The binder covers a patch of Haloprofundus thioredoxin made mostly of loops, where a tryptophan and aliphatic side chains lie among charged and polar ones, with a short stretch of helix alongside.

Target sequence: MTVRLKDFYADWCGPCKTQDPILEELEADYGDVDFEKVNVDEEQDIANQYQVRSLPTLVVENDDGVVDRFVGVTQREDIEAALQEAGA

The starting design, an 86-residue minibinder: MSELIRRIRELLENEDDPRRFLEELREIIRDEEFIEIMAENRPVAFNMLMATYKELVEKEDVSEEDVEQLRSILREILEFLEELDQ

Predicted starting complex, target first:
């Protein structure tokens, strides 16, 4: 089971800067999870595919599809629960 | 287009008062050409600009830090519009 977290962001997004250290801590603890950053200005078709309209947006997914989705700065505990639900 | 770019550039360069910044931004975000271009080409940036604007308009005390979020988005929008206009 491959677990992935997509972090949708943009360089102009202030709250995304608040989210970054939280994700860095999780990435250190969850080495088997694929943390992918998606710049919505550079990858607009991916942002459209996931219907991203606001930032930051986090999508947790596995081989079966999307497990959970978060809009706005999201605390470690909620993200961690979603990663574990996805199989991490 | 050239008038829209000029208005955005002047807003970013000249307006230091947060409340006046919001008043000037209001006229830009209601411009039909601006709405059409942004909705088609930069919908996430546009949505975030609108959401942040609406939040700040309702605050009693708007700080320079609050408005900086709008300036950051608007700088990226200006760069995009200038590139598109070429």
């Amino acid at each position: 089971m491959t677990v992935r977290l997509k972090d949708f962001y943009a360089d102009w997004c202030g709250p995304c800067k608040t989210q970054d250290p939280i994700l860095e801590e999780l990435e250190a603890d969850y080495g088997d999870v694929d943390f992918e950053k998606v710049n919505v200005d550079e990858e607009q078709d991916i942002a459209n595919q996931y219907q991203v309209r606001s930032l930051p947006t986090l999508v947790v997914e596995n081989d079966d599809g999307v497990v959970d989705r978060f809009v706005g700065v999201t605390q470690r505990e909620d993200i961690e629960a979603a990663l574990q639900e996805a199989g991490a | 287009m050239s008038e829209l770019i000029r208005r955005i550039r002047e807003l970013l360069e000249n307006e230091d008062d947060p409340r006046r910044f919001l008043e000037e931004l209001r006229e830009i975000i209601r411009d039909e050409e601006f709405i059409e271009i942004m909705a088609e080409n930069r919908p996430v940036a546009f949505n975030m600009l609108m959401a942040t604007y609406k939040e700040l308009v309702e605050k009693e005390d708007v700080s320079e830090e609050d408005v900086e979020q709008l300036r950051s988005i608007l700088r990226e929008i200006l760069e995009f519009l200038e590139e598109l206009d070429q």

Every structure and every verdict on binding here comes from computation, and none has been measured.

At the start, the binder's fourth helix faces the target's Trp12, Val40 and Arg53 to Leu55, while its fifth helix meets Trp12 and comes near Asp41. All mutations are in the binder, and each mutant is built from and compared with the incumbent, the best design so far.

## Proline at 45

Ala45, in the binder's fourth helix, packs on the target's Trp12. Does A45P make a better binder? No, it is predicted to be a poorer one, and the mutant has no reliable pose on the target. Proline lacks a backbone amide hydrogen and may distort this contact-bearing helix.

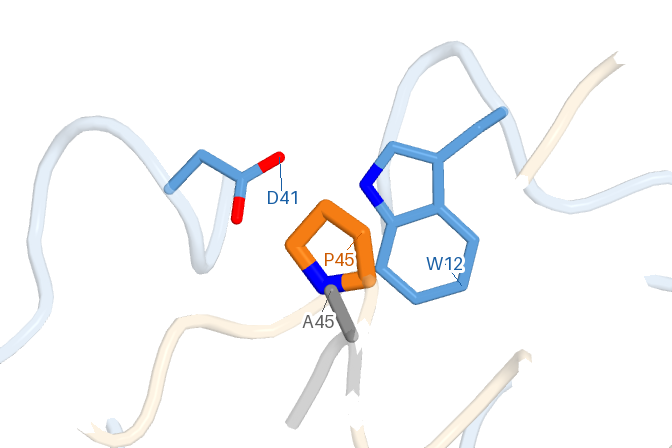
A45P laid onto the incumbent's pose near the target's Trp12 and Asp41, with the old side chain gray, the new one orange and target residues blue. In every panel, a dashed line is a polar contact in that particular model; the text follows the consensus of the predictions, so the two can differ.

## Arginine at 72

Ser72, in the binder's fifth helix, hydrogen-bonds to the backbone of the target's Trp12. Does S72R hurt binding? No, predicted binding is essentially unchanged, and the incumbent stays. The arginine rests against the target's Gly14 instead, so one modest contact seems to replace another.

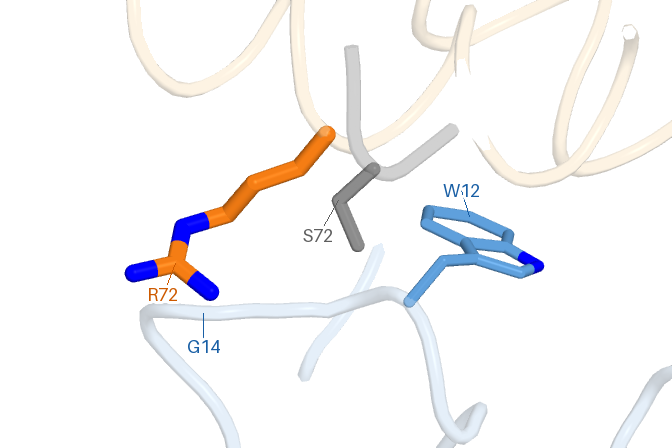
S72R with the target's Trp12 and Gly14.

## Asparagine at 42

The binder's Arg42 sits in a loop and only grazes the target's Asp41 and Gln44. Does R42N damage binding? It does; predicted binding suffers, and no dependable pose emerges. Such faint contacts explain little, though a positive charge near the aspartate may help even from a distance.

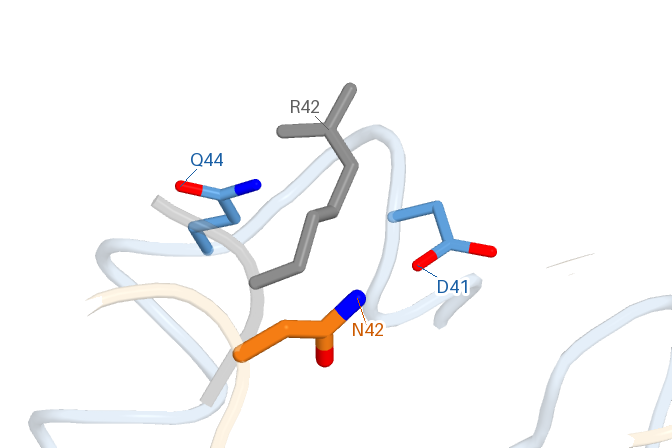
R42N with the target's Asp41 and Gln44.

## Leucine at 76

Glu76, in the binder's fifth helix, packs on the target's Trp12 and lies close to the like charge of its Asp41. Is E76L a favourable change? No, it is predicted to be unfavourable, and the binder's placement becomes uncertain. Removing the repulsion is apparently not enough, perhaps because leucine offers nothing to the polar surroundings.

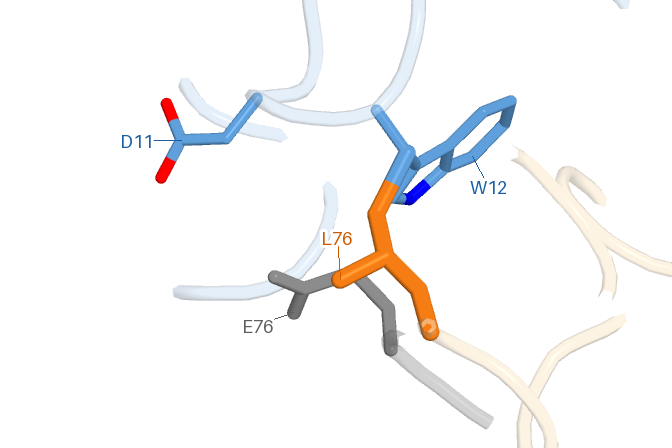
E76L with the target's Asp11 and Trp12.

## Glycine at 45

The binder's Ala45 touches the target's Trp12 with its methyl group. Is A45G enhancing, neutral or detrimental? Detrimental to predicted affinity, with no convincing pose. Glycine removes that methyl and tends to loosen helices, and either effect could be responsible.

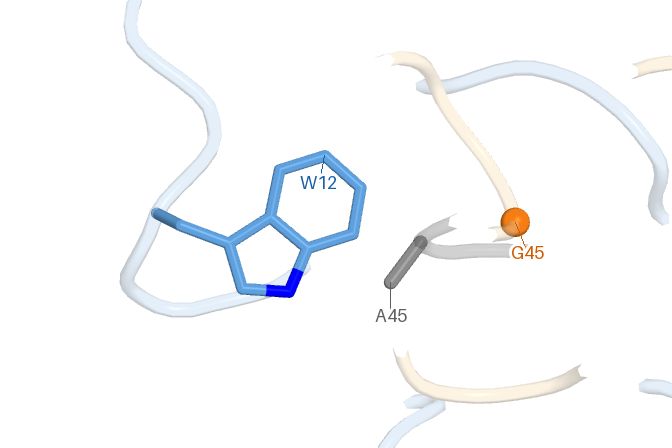
A45G with the target's Trp12.

## Tyrosine at 45

Does A45Y, which puts a ring where the binder's alanine meets the target's Trp12, give a better binder? No, the prediction is for a poorer one, without a settled pose. Aromatic rings often pair well, but a broad, rigid side chain may not fit at this spot.

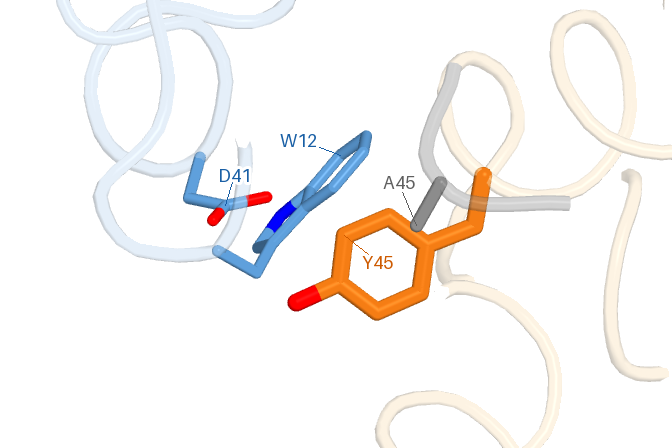
A45Y with the target's Trp12 and Asp41.

## Methionine at 42

Does R42M hurt binding, given that the binder's Arg42 merely brushes the target's Asp41 and Gln44? Yes, it is predicted to hurt, and the complex cannot be modelled with confidence. Methionine keeps much of arginine's length but, like asparagine, has no charge, which suggests that the charged tip matters.

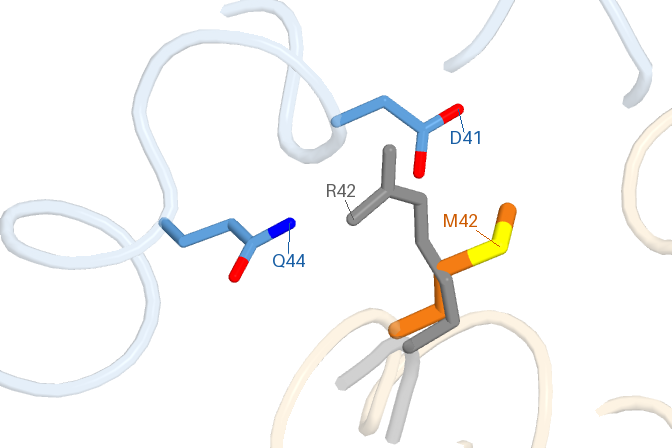
R42M with the target's Asp41 and Gln44.

## Isoleucine at 44

Val44, in the binder's fourth helix, nestles against the target's Trp12, Val40 and Leu55. Does V44I damage binding? It doesn't; predicted binding improves, and this mutant becomes the incumbent. Isoleucine keeps those contacts and also reaches the target's Val52 and Arg53. Its extra carbon probably fills a largely nonpolar hollow more completely while preserving valine's branched shape.

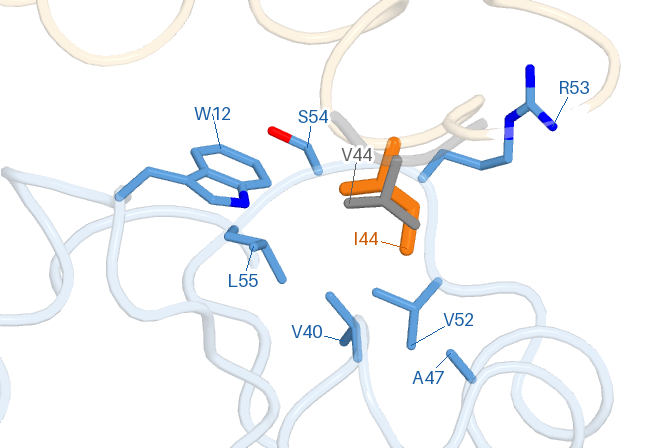
V44I among the target's Trp12, Val40, Val52, Arg53 and Leu55.

## Positions 42, 44 and 76

The binder's Arg42 skims the target's Asp41 and Gln44, its Ile44 fills the hollow, and its Glu76 lies on Trp12 near Asp41. Is R42K + I44V + E76I favourable? No, it is predicted to be strongly unfavourable, and no trustworthy pose is found. Returning to valine gives up an earlier gain, and isoleucine at 76 resembles the leucine that fared poorly. The blame cannot be divided, so whether lysine can stand in for Arg42 remains open.

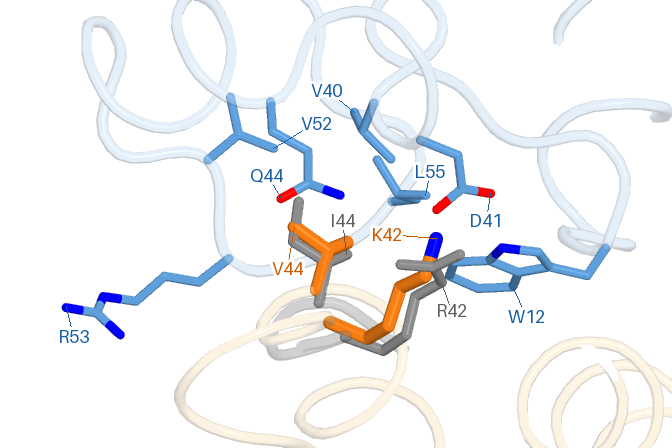
The I44V and R42K mutations with the target's Trp12, Val40, Asp41, Gln44 and Leu55.

## Positions 41, 44 and 45

Asn41, in the binder's third helix, has only glancing contact with the target's Gln44, while the binder's Ile44 occupies the hollow and its Ala45 meets Trp12. How should N41D + I44R + A45G be classed? As severely detrimental to predicted affinity, with no credible pose. A long, charged arginine seems ill suited to the hollow, but glycine at 45 has already done poorly alone, and the aspartate's share is unknown.

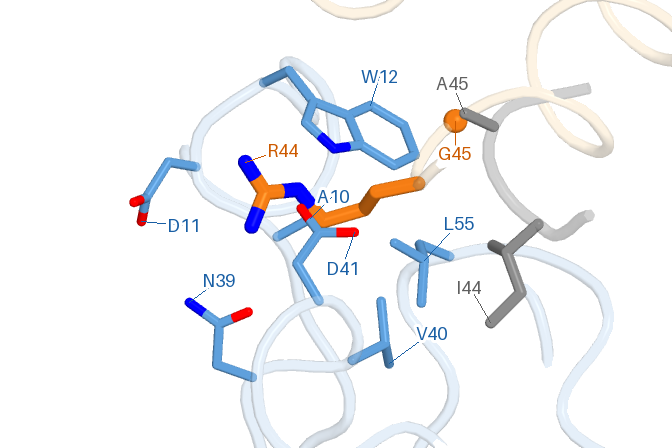
The I44R and A45G mutations laid onto the incumbent's pose, with the target's Trp12, Val40, Asp41 and Leu55.

## Glycine at 45 beside Ile44

The binder's Ala45 still leans on the target's Trp12, now with isoleucine next door. Does A45G make a better binder in this setting? No, it is predicted to be far poorer, again without a reliable pose. The fuller packing at 44 apparently cannot make up for a lost methyl or a floppier helix.

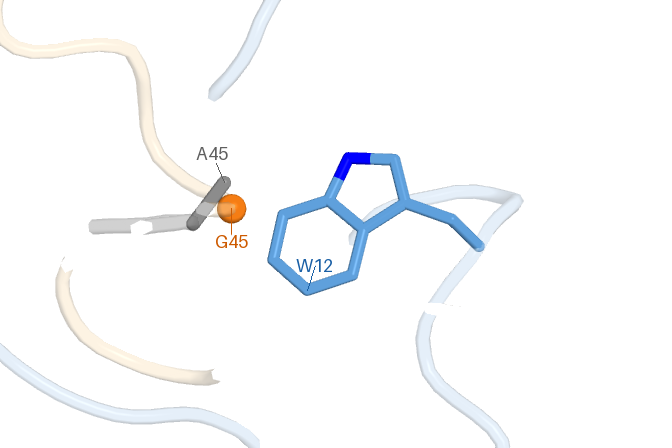
A45G laid onto the incumbent's pose beside the target's Trp12.

## Tyrosine at 76

The binder's Glu76 touches the target's Trp12 while sitting near the negative charge of its Asp41. Does E76Y hurt binding? No, it is predicted to help greatly, and the mutant takes over as incumbent. Tyrosine packs on both target residues and hydrogen-bonds to Asp41. Leucine also removed the charge yet fared worse, so the gain probably comes from what tyrosine adds: a flat ring against the tryptophan and a polar tip suited to acidic neighbours.

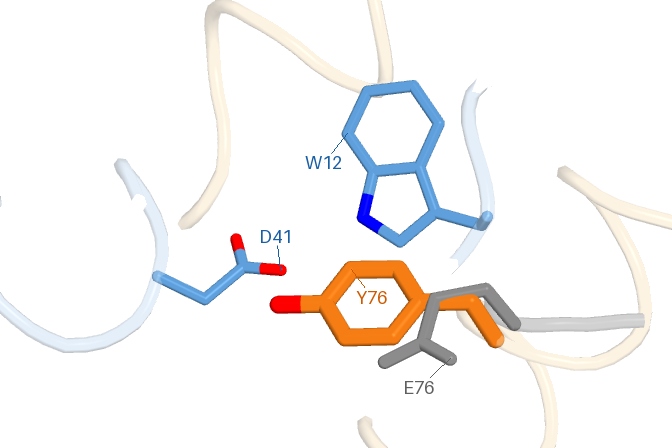
E76Y with the target's Trp12 and Asp41.

## Positions 45, 72 and 80

The binder's Ala45 packs on the target's Trp12, its Ser72 hydrogen-bonds to that residue's backbone, and its Phe80, in the fifth helix, has no lasting target contact. Does A45M + S72T + F80L damage binding? It doesn't; predicted binding improves, and all three mutations pass into the new incumbent.

Met45 and Thr72 both pack on the target's Trp12, while Leu80 makes no steady contact. Elsewhere, the binder's Arg42 gains a salt bridge to the target's Asp41. Its Tyr76 gives up both the packing and the hydrogen bond with Asp41 and touches Asp11, and its Ile44 loses contact with Trp12. Flexible, helix-friendly methionine may fit beside the tryptophan where tyrosine seemingly could not, but no single mutation can be credited.

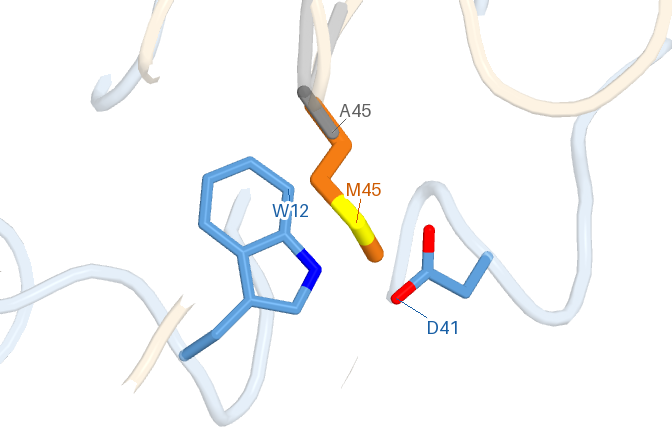
The A45M mutation with the target's Trp12 and Asp41.

## Serine at 57

Val57 lies in the binder's fourth helix and has no regular contact with the target. Is V57S favourable? It is predicted to be neither favourable nor harmful, so the incumbent stands. Serine makes no steady contact either, which probably explains the indifference.

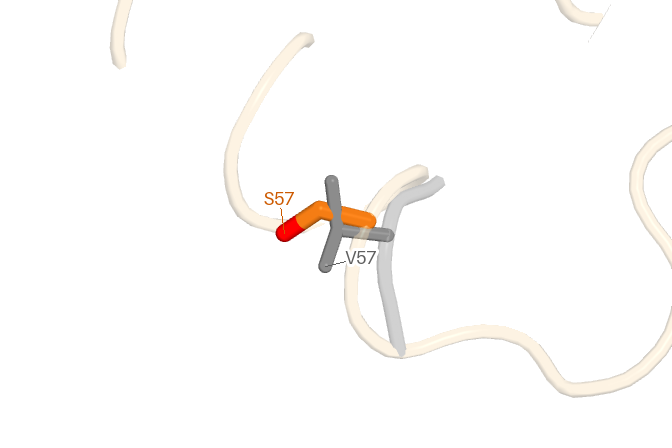
V57S, with no target residue close enough to be drawn.

## Aspartate at 44

The binder's Ile44 now packs on the target's Val40, Val52, Arg53 and Leu55. Is I44D enhancing, neutral or detrimental? Heavily detrimental to predicted affinity. Aspartate touches the target's Trp12 and Arg53 but leaves both valines and the leucine. The binder's Met48 trades the target's Ser54 for Pro15, and its Tyr76 loses Asp11. A short, charged side chain likely underfills the hollow and is costly to shield from water.

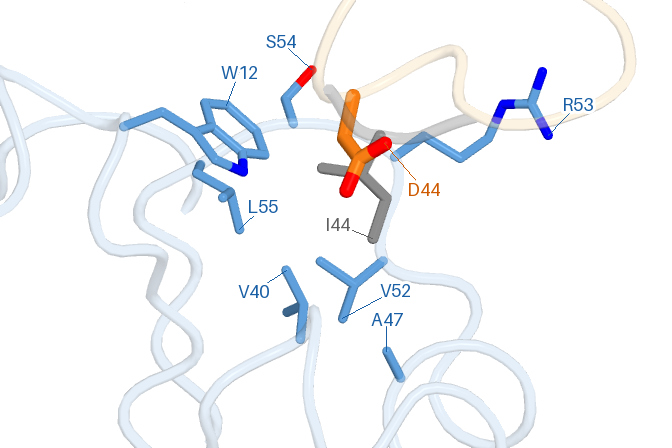
I44D among the target's Trp12, Val40, Val52, Arg53 and Leu55.

## Aspartate at 47

Asn47, in the binder's fourth helix, hydrogen-bonds to the backbone of the target's Arg53. Does N47D give a better binder? No, it is predicted to give a poorer one. This is despite a new salt bridge to Arg53, a backbone hydrogen bond between the binder's Asn41 and the target's Gln44, and packing of the binder's Arg42 on the target's Asp41. The original bond to the Arg53 backbone is gone, and it may be worth more than a charge pair, perhaps because it holds the helix more precisely against the loop.

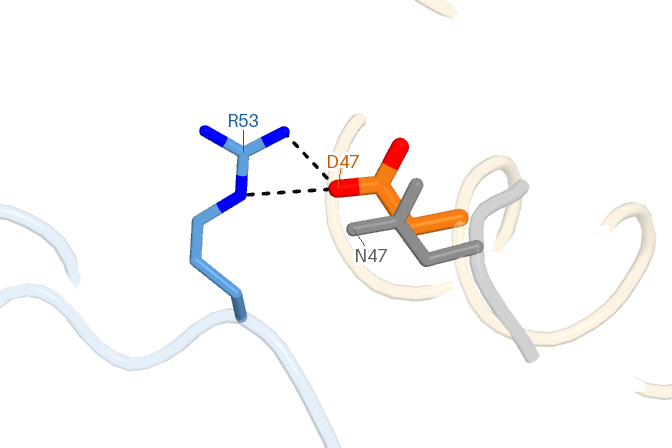
N47D with the target's Arg53.

## Methionine at 44

Does I44M hurt binding, when it swaps one nonpolar side chain for another against the target's Val40, Val52, Arg53 and Leu55? Yes, it is predicted to hurt badly. Methionine keeps all those contacts and adds Trp12, but the binder's Asn47 loses its bond to the Arg53 backbone and its Met48 leaves the target's Ser54. The longer, unbranched chain may nudge the helix out of position, so touching more residues need not mean a better fit.

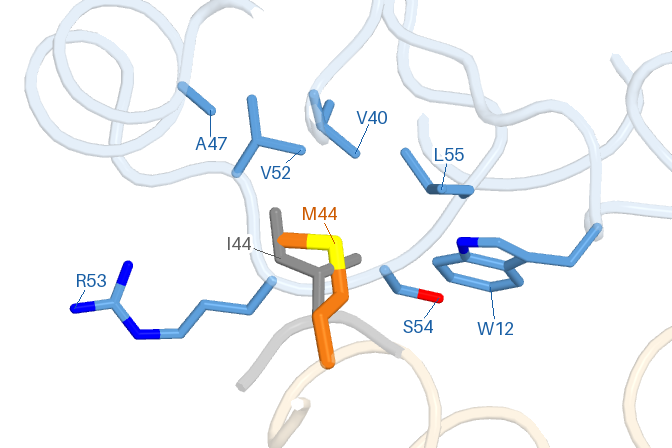
I44M among the target's Trp12, Val40, Val52, Arg53 and Leu55.

## Glutamate at 52

Thr52, in the binder's fourth helix, makes no persistent target contact. Does T52E damage binding? It doesn't; predicted binding is stable, and the incumbent is kept. The glutamate finds no steady partner on the target, so its charge presumably matters little here.

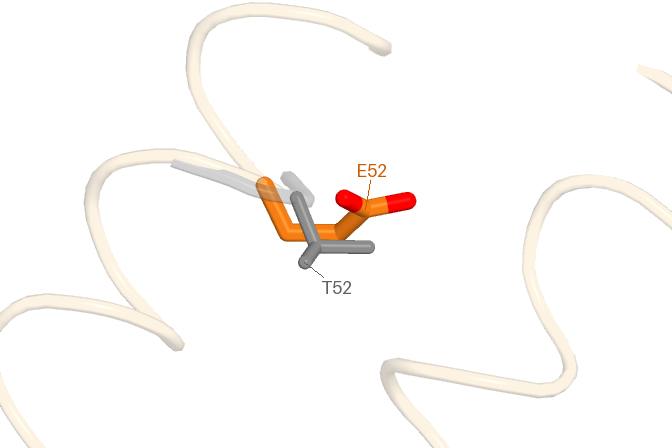
T52E, with no target residue near enough to be shown.

## Valine at 48

Met48, in the binder's fourth helix, spans the target's Trp12, Ser54 and Leu55. Is M48V a favourable change? The prediction is neutral, and methionine stays. The shorter valine keeps only the Trp12 contact, which suggests that the reach to Ser54 and Leu55 is dispensable in itself.

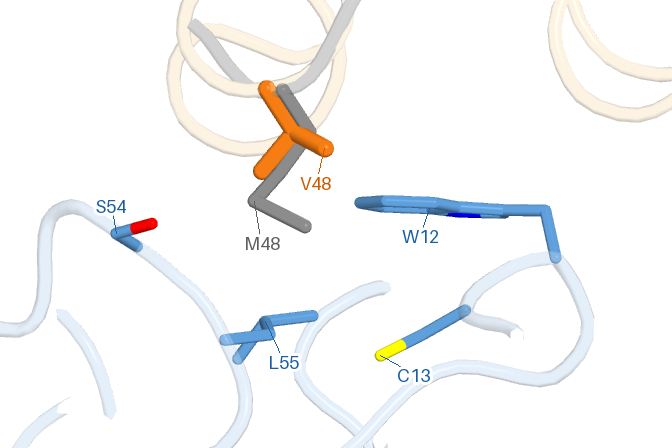
M48V with the target's Trp12, Ser54 and Leu55.

## The design and its target

The best design overall carries V44I + A45M + S72T + E76Y + F80L. It has a confidently modelled interface and is predicted to bind far better than the starting design.

Final sequence: MSELIRRIRELLENEDDPRRFLEELREIIRDEEFIEIMAENRPIMFNMLMATYKELVEKEDVSEEDVEQLRTILRYILELLEELDQ

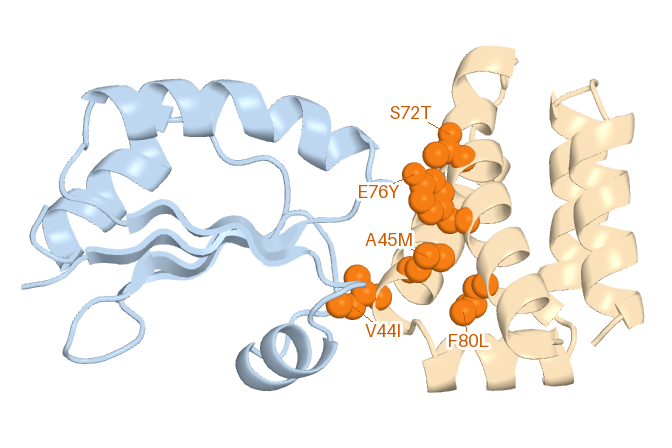
The whole final complex, with the target pale blue, the binder pale orange and side chains that differ from the start as orange spheres.

The predictions favor a binder that surrounds the target's Trp12, here with Met45, Met48, Thr72 and Tyr76. Binder position 76 does best with an aromatic ring bearing a polar tip, and poorly with leucine. Position 45 accepts alanine or, alongside other mutations, methionine, but not proline, glycine or tyrosine. Positions 48 and 72 are more forgiving, and 52 and 57, outside the interface, tolerate the polar replacements tried.

At the hollow formed by the target's Val40, Val52, Arg53 and Leu55, the predictions favor a compact, branched, nonpolar side chain at binder position 44, with isoleucine ahead of valine; charge and the longer methionine are to be avoided. Around these nonpolar contacts, they favor keeping the binder's Arg42 near the target's Asp41 over making it neutral, and keeping the binder's Asn47 bonded to the target's Arg53 backbone over trading that bond for a salt bridge.